# A nanobody interface with a bacterial MoaD/ThiS family protein

The target is a bacterial member of the MoaD/ThiS family of small sulfur-carrier proteins. Its binding site spans helices and loops and mixes hydrophobic patches with closely spaced acidic and basic side chains.

Target sequence: MRFLLSNPFTKVAGKELELGLSHPVSLRELIGRLPSELVKMIHHGDSISDVELCAHVMFFNKVRLLRLDDFINDDDIVRVMLPPSGG

Starting nanobody (VHH, 120 residues): EVQLVESGGGLVQAGGSLRLSCAASGFTISNGYPYWYRQAPGKEREWVAAIDPVGHAKYADSVKGRFTISRDNSKNTVYLQMNSLKPEDTAVYYCNVRTFRGFPISHDYWGQGTQVTVSS

Here is the predicted structure of the unmutated complex.
Amino acid sequence: MRFLLSNPFTKVAGKELELGLSHPVSLRELIGRLPSELVKMIHHGDSISDVELCAHVMFFNKVRLLRLDDFINDDDIVRVMLPPSGG
Amino acid sequence: EVQLVESGGGLVQAGGSLRLSCAASGFTISNGYPYWYRQAPGKEREWVAAIDPVGHAKYADSVKGRFTISRDNSKNTVYLQMNSLKPEDTAVYYCNVRTFRGFPISHDYWGQGTQVTVSS
């Protein structure tokens, strides 16, 4: 699967990250496999909800905003973006 | 003590059905991500199905439409309903539950497996 990153995430991890998956895994698990500097930009602590995540970063597929529980396939492309300011 | 215990395996005729159970003790599956895997003799373990904490399921292509993964958080148990069984489904079936602390895996629990044998 491929993460396509936007600024400011490109500054710590580049424009694209590729991870090989033998089967679907949750977005939660995949985020934990990202470079530690990128993970630190997203959240600190022992728990995170979808609401807390969306304060800092959004993950999109072709169709919708992804949630931490969503399973990601090996052929998926996931865009990583800052949330819009305001509304 | 933490355990996952699979049950419900056995010998069944082709076209038959079995329901596997995976009972968890010593931890709660509610926020976990259950998986079923299987391993035939001399082959690599392969993924079969997964279910998220809210009940959305994914399946390997070889079992889609025949197998259904489910969870019952009140019984702390994961199920695999296997219908229209084929000889190719013969394997040891393993239950796995992953839990997370934020993003890193906190625990990765495995059962000992249950044998399913499908005769022609």

All structures and binding effects described here are computed, not measured. Numbering is sequential along each chain and follows no antibody scheme. Residues belong to the binder unless marked as the target's. Each trial mutates the template, meaning the best design so far, and is compared with it.

At the start, Y33 hydrogen-bonds to target R28 and D69, framework residues Y37 and W47 meet target H23, and CDR2 covers target D69 and F71. In CDR3, R98 pairs with target E29, while F103 rests against a patch that includes target I31, I48 and L68.

## The CDR loops around target R28 and D69

Under I51K/F100R/R101K (trial 1), predicted binding is worse, and the template is kept. F100 lies against target R28 and E29, whereas R100 forms a salt bridge with target D69 but brings its positive charge near target R28. K101 loses the contact with target D46, and position 51 only grazes target F71 either way. Lost packing and repulsion may outweigh the new bridge, although no mutation is isolated.

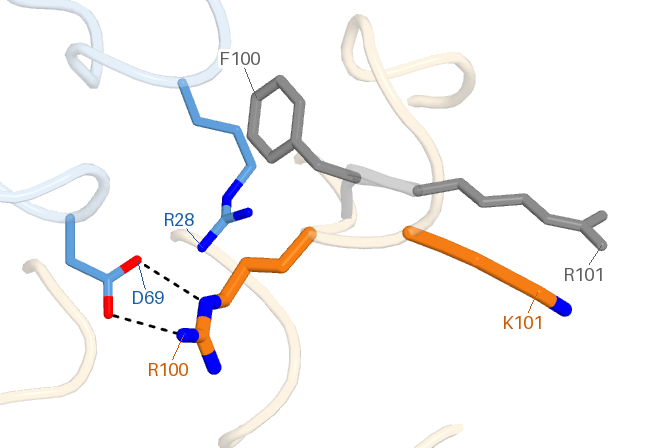
F100R/R101K near target R28 and D69, with the old binder laid onto the new pose, old side chains in gray, new ones in orange and target residues in blue. Only one of the repeated predictions is pictured each time, with dashes for its possible hydrogen bonds; the text goes by what most predictions agree on, which may be fewer bonds.

Trial 2 evaluates V54R, which is predicted to help binding and enters the template. Valine scarcely reaches target D69. The longer, positive arginine may suit the acidic target pair D69 and D70, but its only clear interaction in this model is a like-charge approach to target R67, which does not explain the gain.

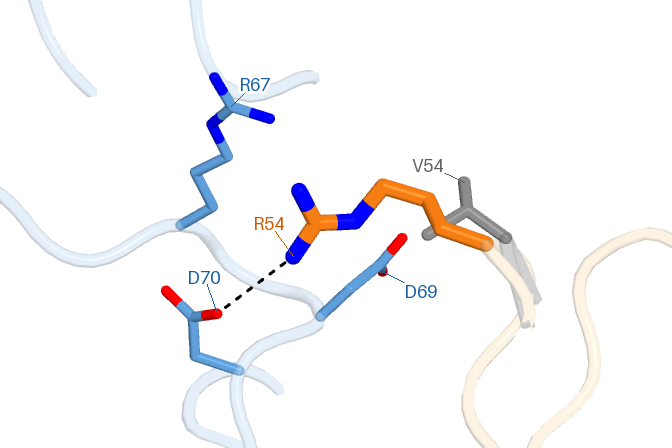
V54R beside target R67, D69 and D70.

The T28S variant (trial 3) should bind about as well as the template, and it is not adopted. Neither side chain at this CDR1 position holds a stable contact with the target, so removing a methyl group probably matters little.

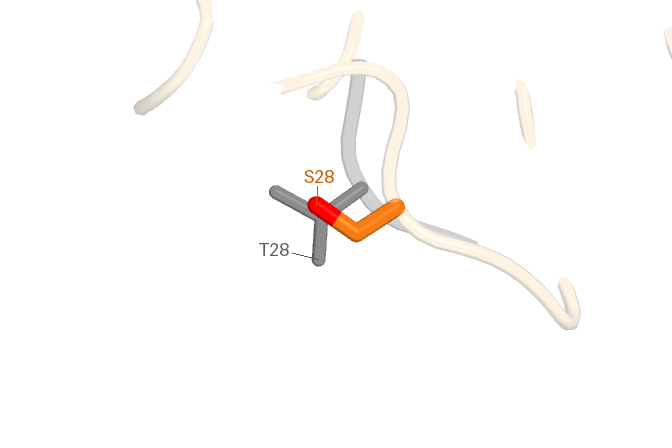
T28S, with no target residue near enough to show.

For D52N/K58Q/F103V/I105L (trial 4), the predicted binding outlook is positive, and all four mutations are carried forward. N52 keeps the packing against target D69 and F71, sheds a negative charge and hydrogen-bonds to the backbone of target D69. Q58 retains target F71, adding contact with target P24 and a hydrogen bond to target N73. The smaller V103 keeps target I31 and meets target H43 but releases target R28, I48 and L68. Position 105 stays out of contact.

Elsewhere, Y33 reaches target F71 and Y35 bonds to the backbone of target P24. Neutral amides plausibly suit this acidic loop, but the gain belongs to the set as a whole.

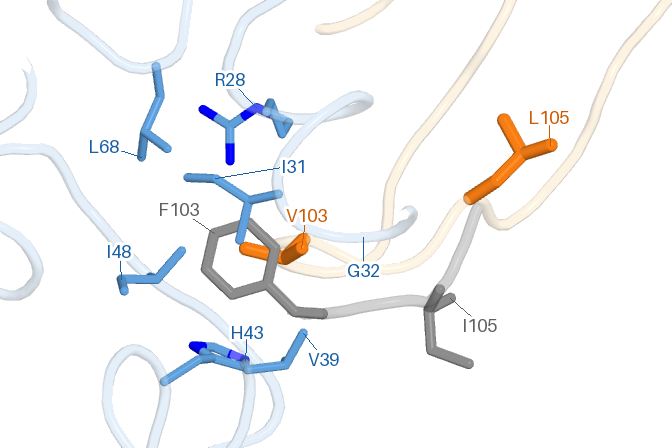
F103V/I105L with target residues including I31, H43, I48 and L68.

## The charged surface at target E29, D69 and D70

Against the template, R54Q/R98D/F100Y (trial 5) is predicted to lose heavily on binding and is discarded. In the current template, R54 forms salt bridges with target D69 and D70, whereas Q54 offers only a hydrogen bond to the former. D98 replaces the salt bridge to target E29 with a like-charge pairing, and Y100 keeps target R28 but leaves target E29. Poorer charge matching at both acidic spots is a likely cause.

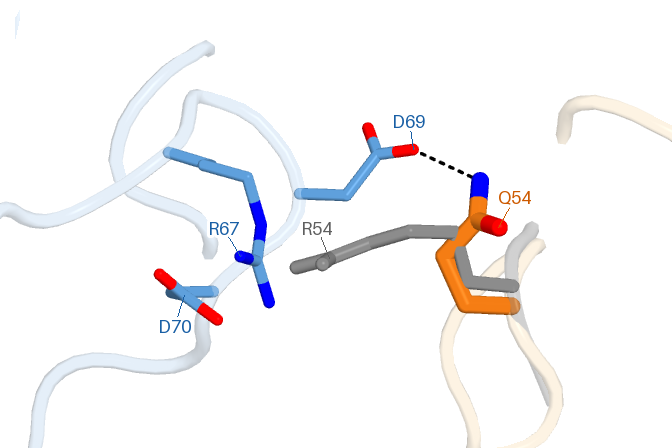
R54Q beside target R67, D69 and D70.

Under P53Y/R98F/F100Y (trial 6), modelled binding is worse, so the template stands. Y53 extends the proline's contact with target D69 to target R28 and adds a backbone hydrogen bond to target D69. Y100 shifts from target E29 toward target H43 and I48, bonding to the histidine. F98 touches target E29 but cannot form a salt bridge, and Y33 loses packing against target D69 and F71. The added aromatic contacts apparently fail to repay these losses.

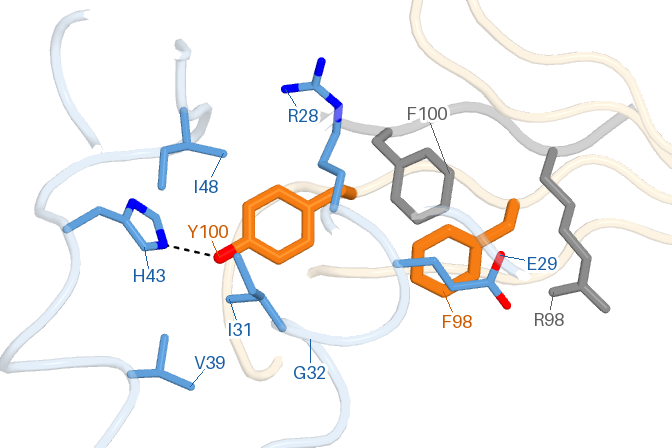
R98F/F100Y with target residues including R28, E29, H43 and I48.

## The CDR1 and CDR2 periphery

Trial 7 evaluates T28S on the updated template, where it is predicted neither to help nor to hurt binding and is not kept. Position 28 again stays off the target. N52 loses its packing against target D69 at no evident cost.

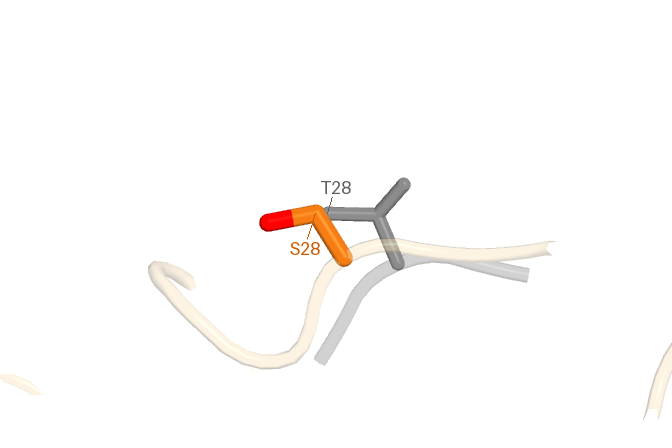
T28S, with no target residue within drawing distance.

The H56D variant (trial 8) is expected to bind about as tightly as the template, which stays unchanged. Histidine only brushes target F71, and aspartate sits near the like-charged target D70. Any repulsion appears to be tolerated, perhaps because water screens the charges.

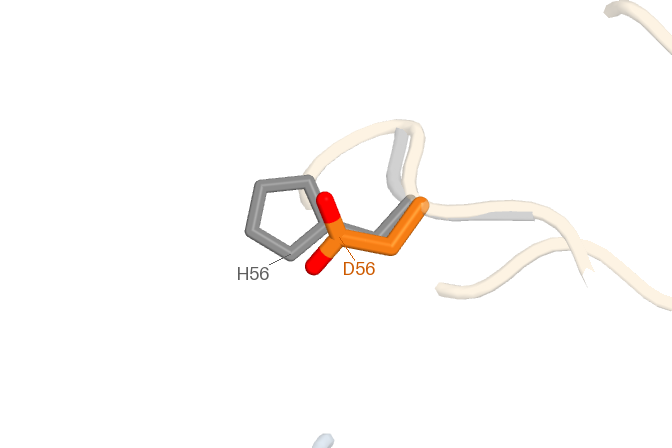
H56D, with no target residue close enough to appear.

## The surface around target P24 and F71

Against the template, Y33N/A50V/F100M (trial 9) loses by a wide margin in predicted binding and is dropped. In the template, Y33 lies across target S26, R28, D69 and F71, A50 meets target F71, and F100 covers target R28 and E29. The variant cannot be placed reliably, so its contacts are unknown. Removing two aromatic rings while enlarging position 50 may spoil the fit.

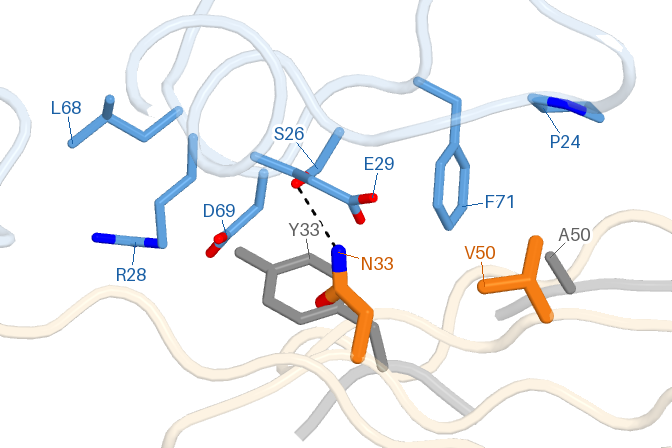
Y33N/A50V with target residues including S26, R28, D69 and F71.

Under A50F/R54I/R101H/G102S (trial 10), computed binding is far worse, and the template is retained. The binding geometry is uncertain, leaving several possible causes. F50 may crowd target F71, and I54 cannot form salt bridges with target D69 and D70. S102 may disturb the glycine backbone that bonds to target R28, while H101 replaces only a marginal contact with target D46.

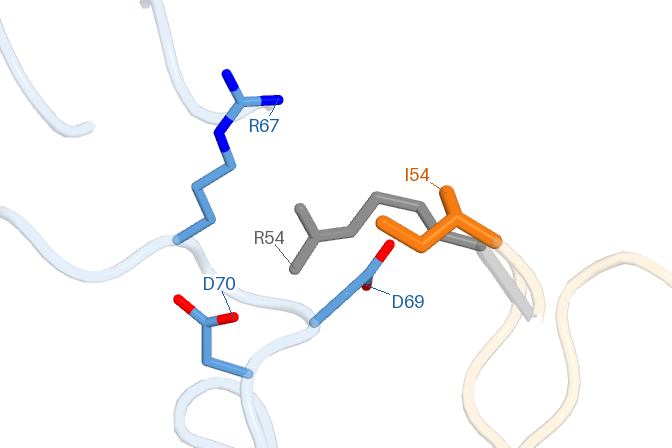
R54I near target R67, D69 and D70, with the variant laid onto the template's pose.

Trial 11 evaluates A50Y/I51F/R54W, which is predicted to hurt binding severely and is rejected. Large rings replace the alanine against target F71, the isoleucine that skims it, and the arginine paired with target D69 and D70. Crowding and lost charge pairing are plausible, but there is no dependable model of the complex to confirm them.

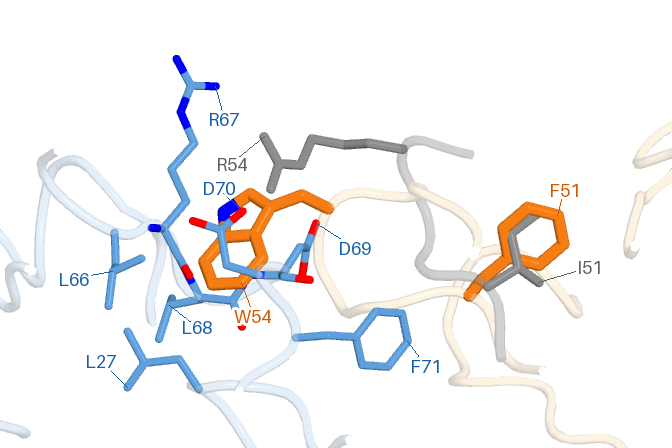
I51F/R54W near target R67, D69, D70 and F71, with the variant superimposed on the template's pose.

The Y35W/P53N/F100M/G102L variant (trial 12) is expected to bind far less tightly than the template and is set aside. W35 lacks the hydroxyl of the tyrosine that bonds to the target P24 backbone. N53 and M100 replace rings that rest on target D69 and on target R28 and E29, respectively, and L102 adds bulk at the glycine beside target R28. With the variant's placement unresolved, none can be singled out.

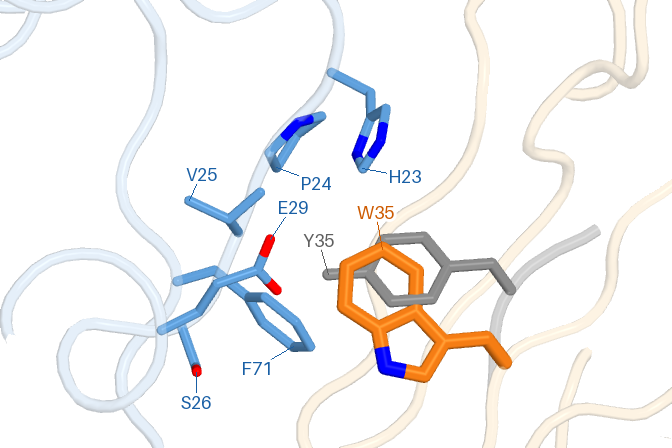
Y35W with target residues including H23, P24 and F71.

For Q58H (trial 13), the predicted binding outlook is negative, and glutamine stays. Histidine preserves the contact with target F71 but loses both the packing against target P24 and the hydrogen bond to target N73. This single mutation suggests that a flexible amide spans the two target loops better than a rigid ring.

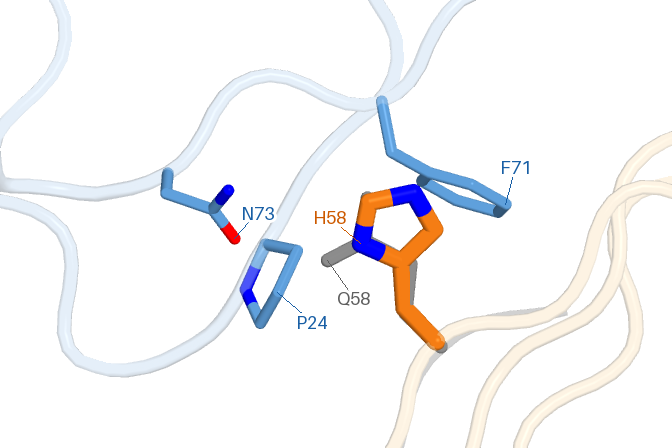
Q58H beside target P24, F71 and N73.

## The CDR2 turn and the CDR3 tip

Against the template, G55N (trial 14) likely ties on predicted binding and is not adopted. Neither residue engages the target consistently, and the turn appears to accommodate the added side chain.

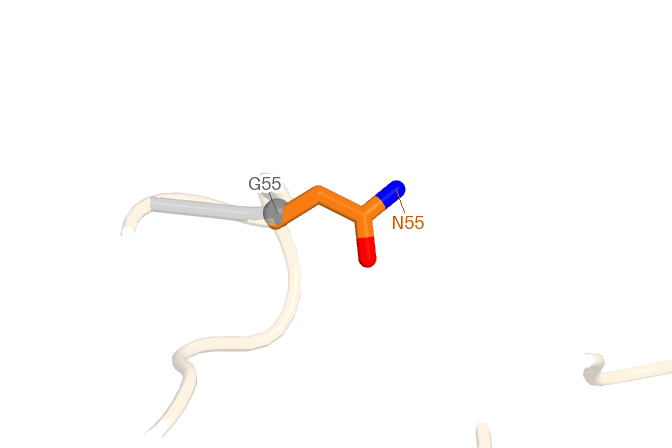
G55N, with no target residue in drawing range.

Under Y33I/N52Q/R98S (trial 15), predicted binding is far worse, and the template is unchanged. I33 cannot reproduce the tyrosine's hydrogen bonds to target R28 and D69. Q52 lengthens the amide that bonds to the target D69 backbone, and S98 removes the charge facing target E29. Any of these could contribute, as the model gives no trustworthy arrangement for the variant.

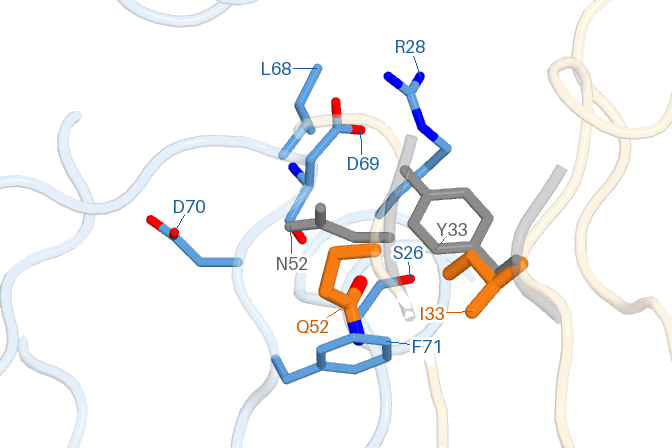
Y33I/N52Q near target S26, R28, D69 and F71, with the variant laid onto the template's pose.

Trial 16 evaluates R54T/H56T/V103F, which is computed neither to help nor to hurt binding and is not kept. T54 gives up the salt bridges to target D69 and D70, while T56, like histidine, hardly meets target F71. F103 keeps target I31 and H43, adds target S47 and I48, and makes a main-chain hydrogen bond with target D46. Broader CDR3 packing may offset the lost charge pairing.

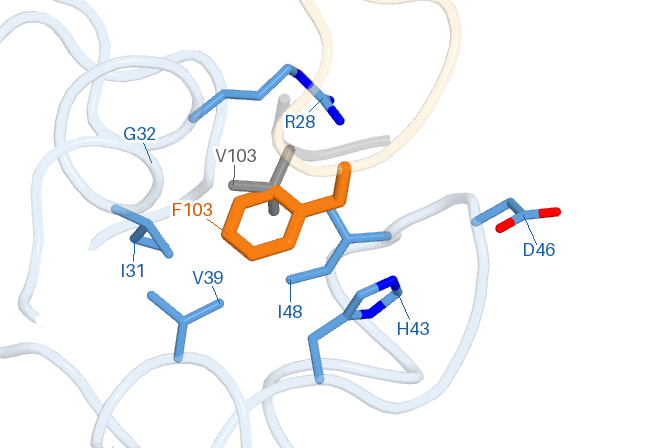
V103F with target residues including I31, H43, D46 and I48.

The T28S/H56D/P104T variant (trial 17) is predicted to bind more tightly than the template and replaces it. Positions 28 and 104 have no lasting target contact before or after, and D56 trades a glancing contact with target F71 for proximity to target D70. V103 gains target G32, while Q58 loses its bond to target N73. These contacts do not readily explain the gain. Because T28S and H56D are each neutral alone, P104T may help by relaxing CDR3, but a joint effect is also possible.

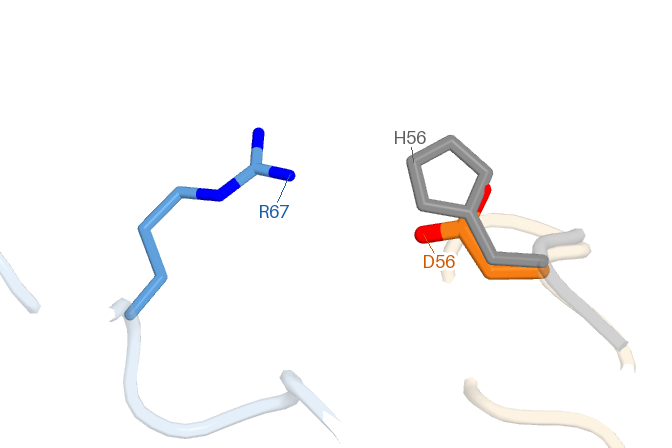
H56D beside target R67.

## The assembled interface

The best design overall carries T28S/D52N/V54R/H56D/K58Q/F103V/P104T/I105L. Its predicted binding is far better than that of the starting nanobody, and its interface is modelled with confidence.

Final sequence: EVQLVESGGGLVQAGGSLRLSCAASGFSISNGYPYWYRQAPGKEREWVAAINPRGDAQYADSVKGRFTISRDNSKNTVYLQMNSLKPEDTAVYYCNVRTFRGVTLSHDYWGQGTQVTVSS

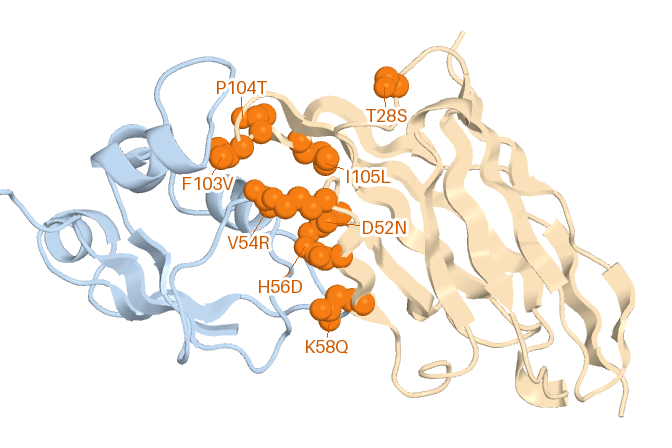
The whole final complex, with the target in pale blue, the binder in pale orange and side chains that differ from the start as orange spheres.

The predictions favor retaining the aromatic contacts: Y33 across target R28 and D69, F100 against target R28 and E29, and Y35 at target H23 and P24, alongside the unmutated Y37 and W47. They also favor small residues at 50 and 102, proline at 53, and arginine at 98 opposite target E29. Every trial that changes these positions lowers predicted binding, though always with several mutations at once.

In CDR2, single mutations support arginine over valine at 54, near target D69, and glutamine over histidine at 58, between target P24 and F71. Asparagine at 52 is favored as part of a set. Position 103 suits a hydrophobic side chain against target I31, with both valine and phenylalanine accommodated. The changes to avoid, as modelled, are added bulk against target F71, loss of the positive charge facing target E29, and replacement of the aromatic residues beside target R28.